The binder covers a surface of the target, a chitin-binding type-2 domain-containing protein, where short strands are flanked by proline-bearing loops. The strands expose a mix of hydrophobic and polar side chains.

Target sequence: MFVLFSCSASDFVCPEEDIAETQCLGPKDCLYPNPQDCNSYIQCTVNADQVTGTPVVMPCQPNNPPLQWNDDTKECDYPENSTCPTGKESNIGS

The binder is a 114-residue nanobody that starts as: QVQLQESGGGLVQAGGSLRLSCAASGSIDDDDNAGWYRQAPGKQREFVAISNDDLTEYAGSVKGRFTISRDNAKNTVYLQMNSLEPEDTAVYYCNVRDSLVNYWGQGTQVTVSA

All structures and binding effects described here are computed, and none is measured. Numbering runs sequentially along each chain and follows no antibody scheme. Mutations are always in the binder, and each design is compared with the parent sequence, meaning the best one so far.

The starting nanobody has no reliably modelled position on the target, so its residues have no assignable contacts. The first design makes N33K in CDR1, which is predicted to hurt binding. The position stays uncertain, leaving no contacts to explain the result.

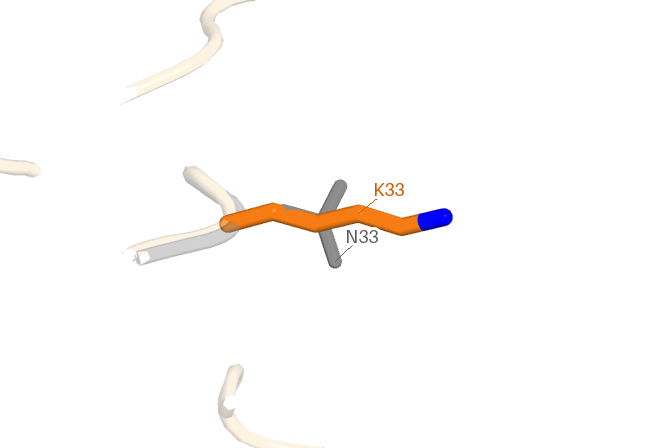
N33K, with the old side chain in gray and the new in orange; target residues, blue in these close-ups, are too distant to appear here. Each close-up shows one of several predicted models, with close polar atoms joined by dashes; the text counts only contacts that most of the models share.

Carrying L55N, which trades a CDR2 leucine for a polar amide, the modelled complex appears less stable than with the parent sequence. This binder cannot be placed either, so the cause is unclear.

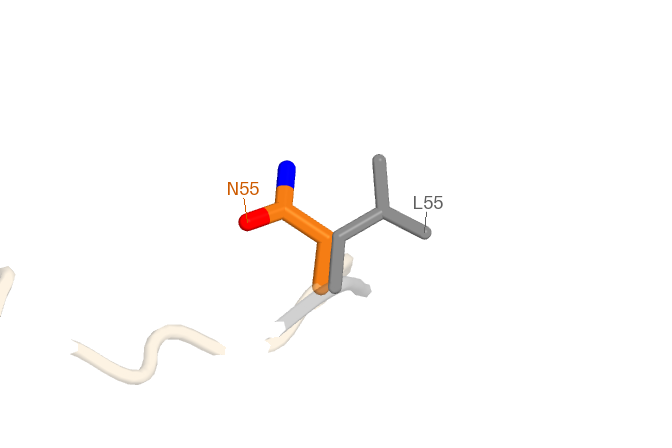
L55N, with no target residue near enough to draw.

After I50Y in CDR2 and L100W and N102A in CDR3, the binder is expected to hold the target more loosely. Two added aromatic side chains bring no definite binding mode, and the three effects cannot be separated.

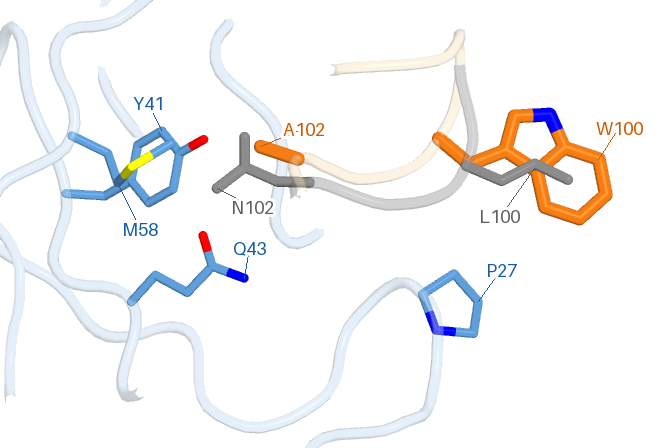
L100W and N102A beside target Pro27, Tyr41, Gln43 and Met58.

The design with R97V, L100M and V101N, all in CDR3, is predicted to bind less strongly. It removes a positive charge and rearranges the loop's hydrophobic groups, but its placement remains unresolved.

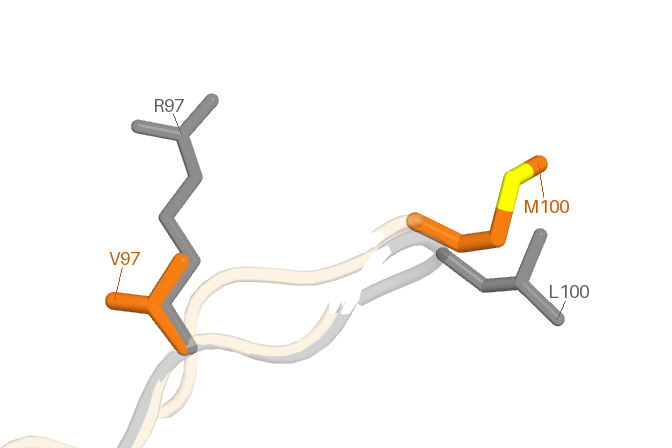
R97V and L100M, with no target residue in range.

For the design combining L55Y and E57N in CDR2 with S99G in CDR3, computed binding deteriorates. Again there is no trustworthy interface from which to read a reason.

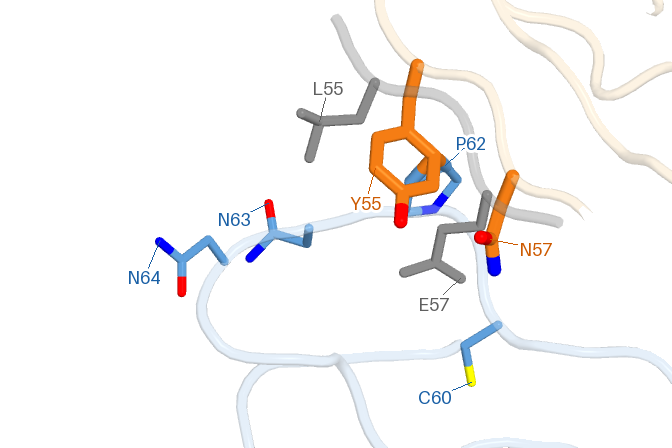
L55Y and E57N with target Cys60, Pro62, Asn63 and Asn64.

According to the prediction, N95P at the base of CDR3 makes the binder worse at holding the target. Proline removes a backbone hydrogen-bond donor and might distort the start of the loop, though the model is too uncertain to show this.

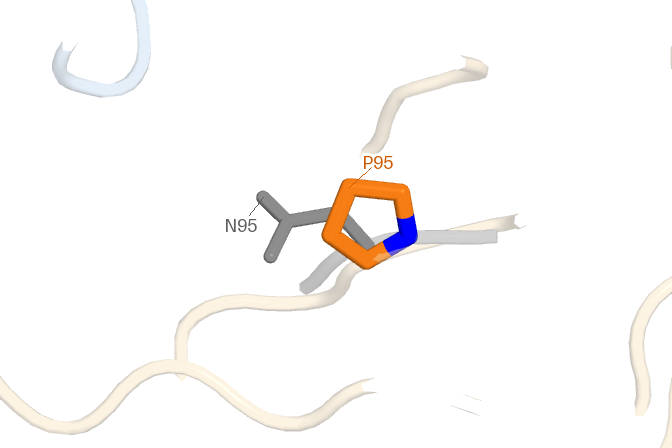
N95P, with no target residue close by.

The next design makes N33T in CDR1, which is predicted to help binding greatly. The nanobody now takes a defined position, with Thr33 against target Gln61. Since lysine fares poorly here, a compact, branched side chain may fit better or help shape the loop. N33T is carried forward.

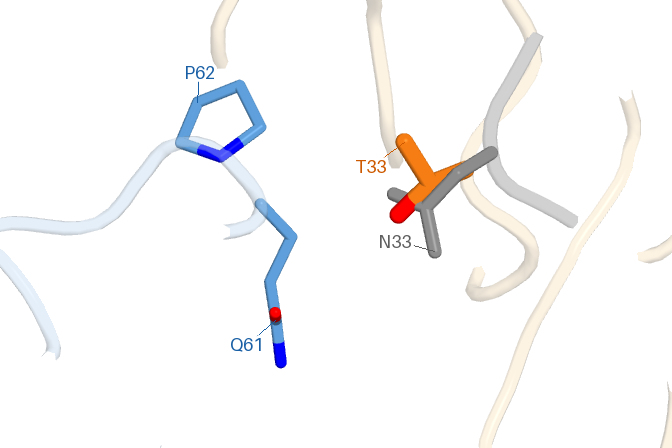
N33T beside target Gln61 and Pro62.

N52H replaces a CDR2 asparagine that rests on target Pro62 and hydrogen-bonds to its backbone. With this mutation, the modelled complex appears more stable than with the parent sequence. His52 lies against target Gln61 instead, so the broad face of the ring may be worth more than the lost hydrogen bond. The parent sequence gains N52H.

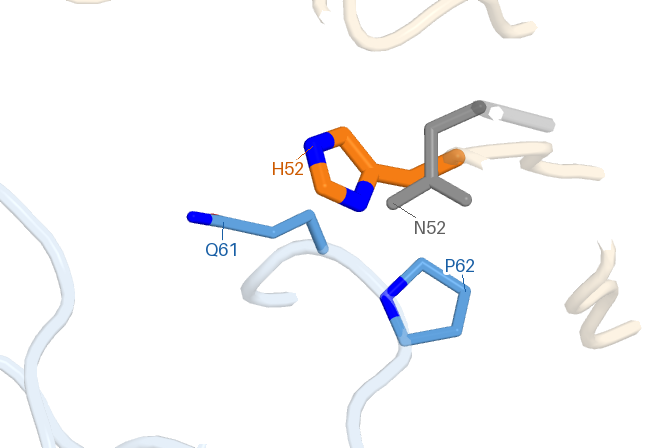
N52H beside target Gln61 and Pro62.

R97I, S99D and L100S change CDR3 together. Binder Arg97 lies against target Tyr41 and hydrogen-bonds both to it and to the backbone of target Lys74. Binder Ser99 grazes target Pro27, Lys28 and Glu75, while binder Leu100 just reaches that proline. After these mutations, the binder is expected to hold on more tightly, and all three are kept.

Ser100 now sits against target Pro27 and Lys28, forming a backbone-to-backbone hydrogen bond with the latter. Binder Ile97 only brushes target Tyr41 and Met58, as binder Asp99 does target Pro27. Other binder residues shift too: His52 gains contact with target Pro62, Val101 meets target Pro27, and Thr33 eases away from target Gln61. Binder Asn102 leaves target Pro27 and exchanges its hydrogen bond to target Gln43 for simple packing. The smaller serine may let the two backbones approach, but no single mutation can take the credit.

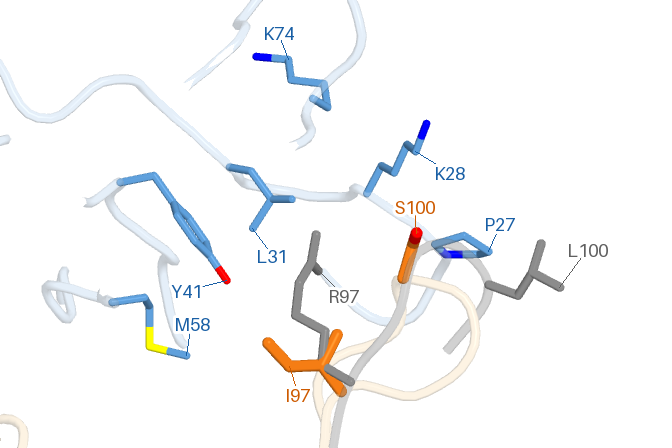
R97I and L100S among target Pro27, Lys28, Leu31, Tyr41, Met58 and Lys74.

N95D puts a charge where the binder's asparagine lightly touches target Met58. This design is predicted to bind less strongly. Asp95 makes the same faint contact, so the cost may come from placing a carboxylate near a hydrophobic side chain that cannot compensate for lost water.

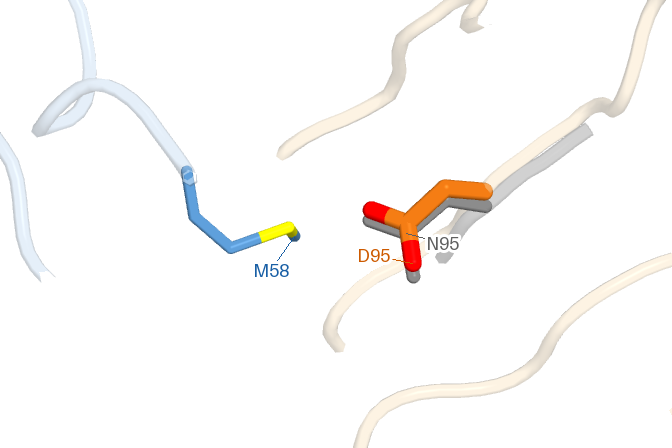
N95D next to target Met58.

E57N, D98K and N102H come as a set. In the binder, Glu57 rests on target Pro62, Asp98 has no lasting partner on the target, and Asn102 leans on target Gln43. For this design, predicted binding improves, and it becomes the parent sequence.

His102 fits against target Leu31, Tyr41 and Gln43 and hydrogen-bonds to the tyrosine. Binder Asn57 only skims target Pro62, and binder Lys98 stays unengaged. The histidine is a plausible contributor, since its ring offers both flat surface and polar nitrogens to a mixed patch, although this design alone cannot separate it from the two charge changes.

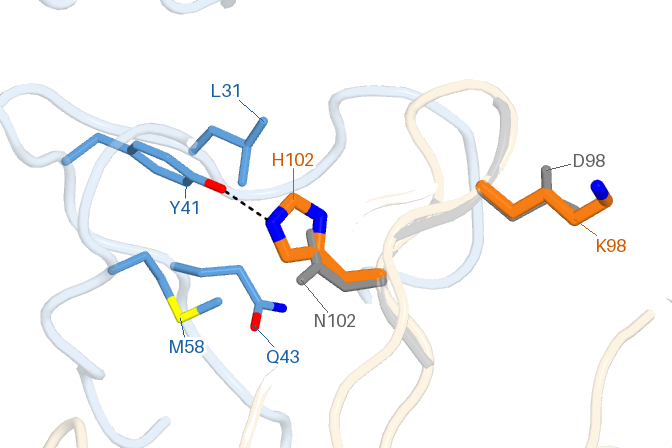
N102H and D98K with target Leu31, Tyr41, Gln43 and Met58.

L55F, S100G and H102N alter the leucine on target Pro62 and Asn63, the serine on target Pro27 and Lys28, and the histidine at target Tyr41. The prediction makes this binder far worse at holding the target, and it no longer has a dependable position. A bulkier CDR2 residue, a more flexible CDR3 and the missing histidine ring could each contribute.

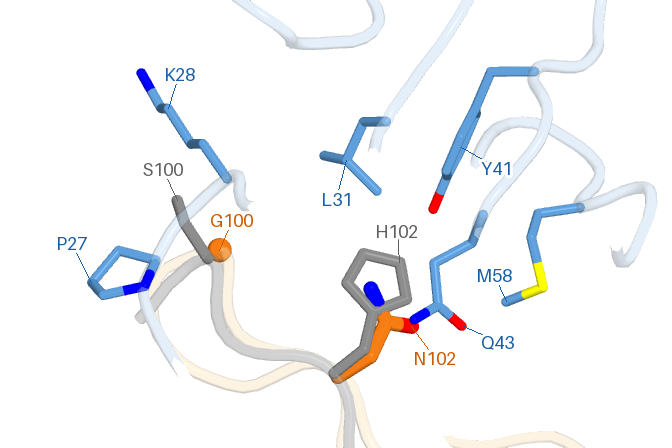
H102N and S100G overlaid on the parent complex, near target Pro27, Lys28, Leu31, Tyr41 and Gln43.

I50T, L55S and D99G replace the isoleucine against target Pro62, the leucine against target Pro62 and Asn63, and the aspartate grazing target Pro27. Together they are predicted to hurt binding severely. No clear docking remains. Small polar side chains probably cover the target's Pro62 ring poorly, though the glycine may also matter.

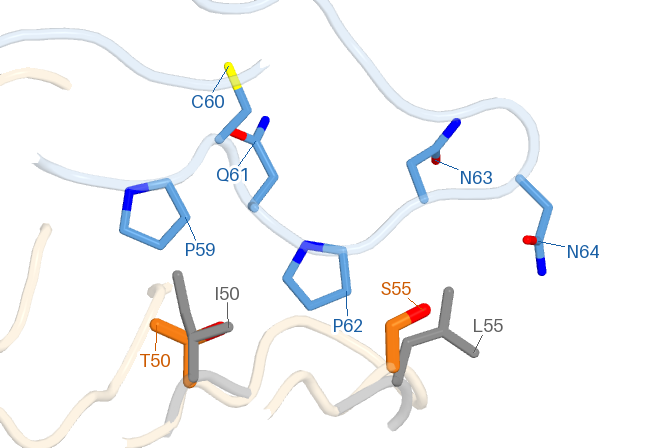
I50T and L55S overlaid on the parent complex, along target Pro59 to Asn64.

I50V and L55F change the same pair at target Pro62, while N95E replaces the asparagine at the edge of target Met58. Carrying these, the modelled complex appears far less stable, and its geometry becomes uncertain. Both CDR2 residues stay hydrophobic, so their exact shapes may matter, or an acid at binder position 95 may be unwelcome, as N95D suggests.

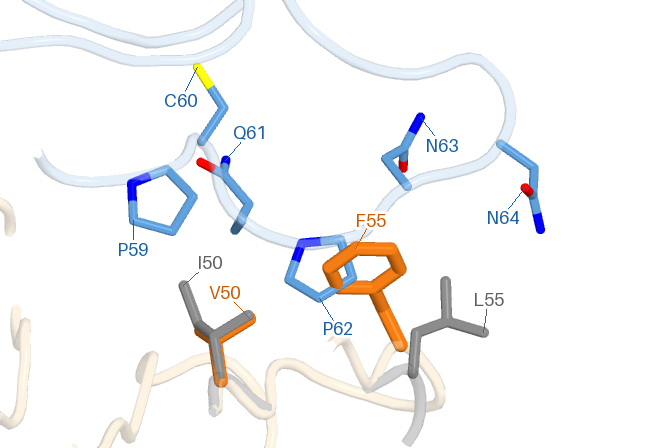
I50V and L55F overlaid on the parent complex, along target Pro59 to Asn64.

S100A, V101I and H102N alter consecutive CDR3 residues: the serine bonded to target Lys28, the valine on target Gly26 and Pro27, and the histidine on target Leu31, Tyr41 and Gln43. After these mutations, the computed hold on the target is much looser. Binder Ala100 loses the backbone hydrogen bond and only brushes the target loop. Binder Ile101 keeps just target Pro27, and binder Asn102 just target Gln43. Contact thins at every changed position, so the blame cannot be assigned from this design.

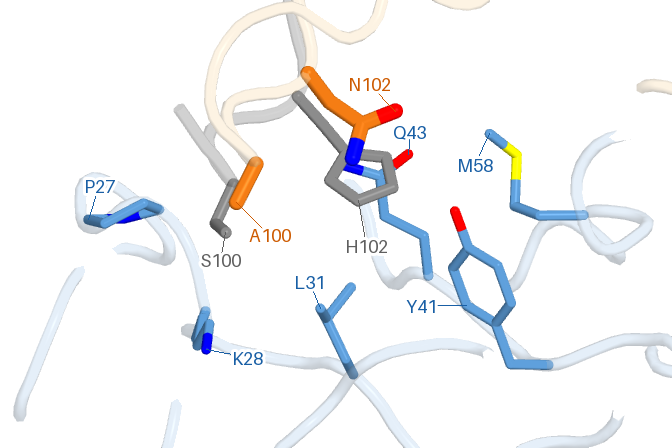
H102N and S100A with target Pro27, Lys28, Leu31, Tyr41 and Gln43.

H102N alone removes the ring that spans target Leu31, Tyr41 and Gln43. This design is predicted to bind far less strongly. Of those partners, binder Asn102 retains only the glutamine, losing the hydrogen bond to the tyrosine, and binder Trp104 also parts from target Thr45. This isolates the histidine's importance: asparagine can hydrogen-bond but seems too small to bridge the patch. The same mutation may account for much of the loss in the two combinations containing it.

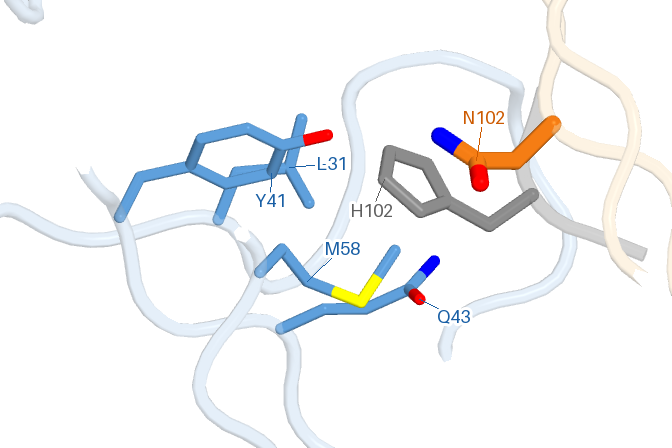
H102N with target Leu31, Tyr41, Gln43 and Met58.

T33H, I97M and S100T replace a threonine in slight contact with target Gln61, an isoleucine skimming target Tyr41 and Met58, and the serine paired with target Lys28. For this design, predicted binding deteriorates sharply. The binder cannot be placed reliably, so contacts offer no explanation, though crowding by larger or longer side chains is possible.

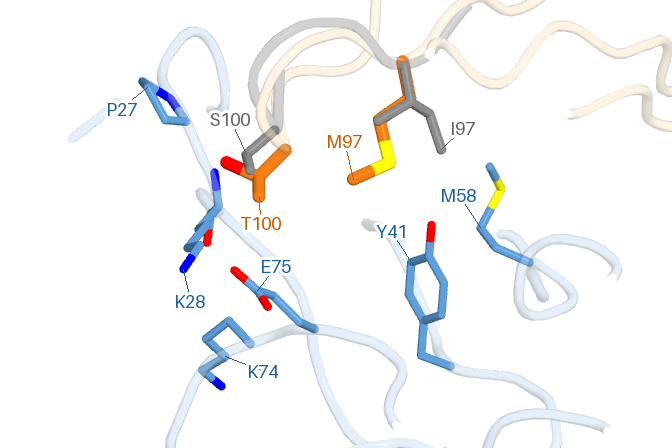
S100T and I97M overlaid on the parent complex, near target Pro27, Lys28, Tyr41, Met58, Lys74 and Glu75.

The best design overall carries N33T, N52H, E57N, R97I, D98K, S99D, L100S and N102H. It is predicted to bind far better than the starting nanobody, and its interface is modelled with confidence.

Final sequence: QVQLQESGGGLVQAGGSLRLSCAASGSIDDDDTAGWYRQAPGKQREFVAISHDDLTNYAGSVKGRFTISRDNAKNTVYLQMNSLEPEDTAVYYCNVIKDSVHYWGQGTQVTVSA

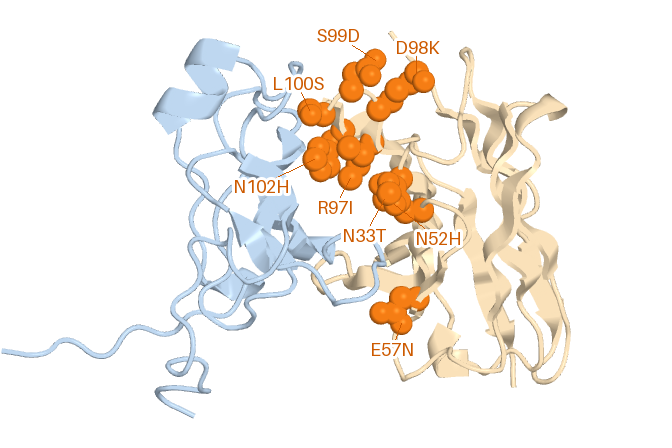
The final complex, with the target in pale blue, the binder in pale orange and side chains that differ from the start as orange spheres.

The predictions favor a binder that covers the target's strands and both flanking loops. The clearest preference in CDR3 is histidine at 102, a ring that can pack across target Leu31, Tyr41 and Gln43 while hydrogen-bonding to the tyrosine. Beside it, the binder's small Ser100 and hydrophobic Val101 fit the target loop from Gly26 to Lys28, with a hydrogen bond between backbones. On the other loop, aliphatic Ile50 and Leu55 of the binder cover target Pro62, and the binder's His52 ring meets target Gln61. Support for binder positions 50, 100 and 101 comes only from contacts and combined mutations. Compact threonine is favored at binder position 33, even though its final contact is light.

The framework supplies a largely aromatic surface that no mutation tests. Binder Tyr37, Arg45, Phe47 and Trp104 together cover target Thr45, Val56, Met58 and Pro59. The tryptophan also hydrogen-bonds to target Gln43, and binder Gln44 meets target Ser10.

In the binder, the predictions disfavor asparagine at 102 and aspartate at 95. With less structural support, they also disfavor lysine at 33, asparagine at 55 and proline at 95. Once the interface is established, every tested combination that changes Leu55 or Ser100 is predicted to bind far more weakly, so the models favor keeping the size and character of both.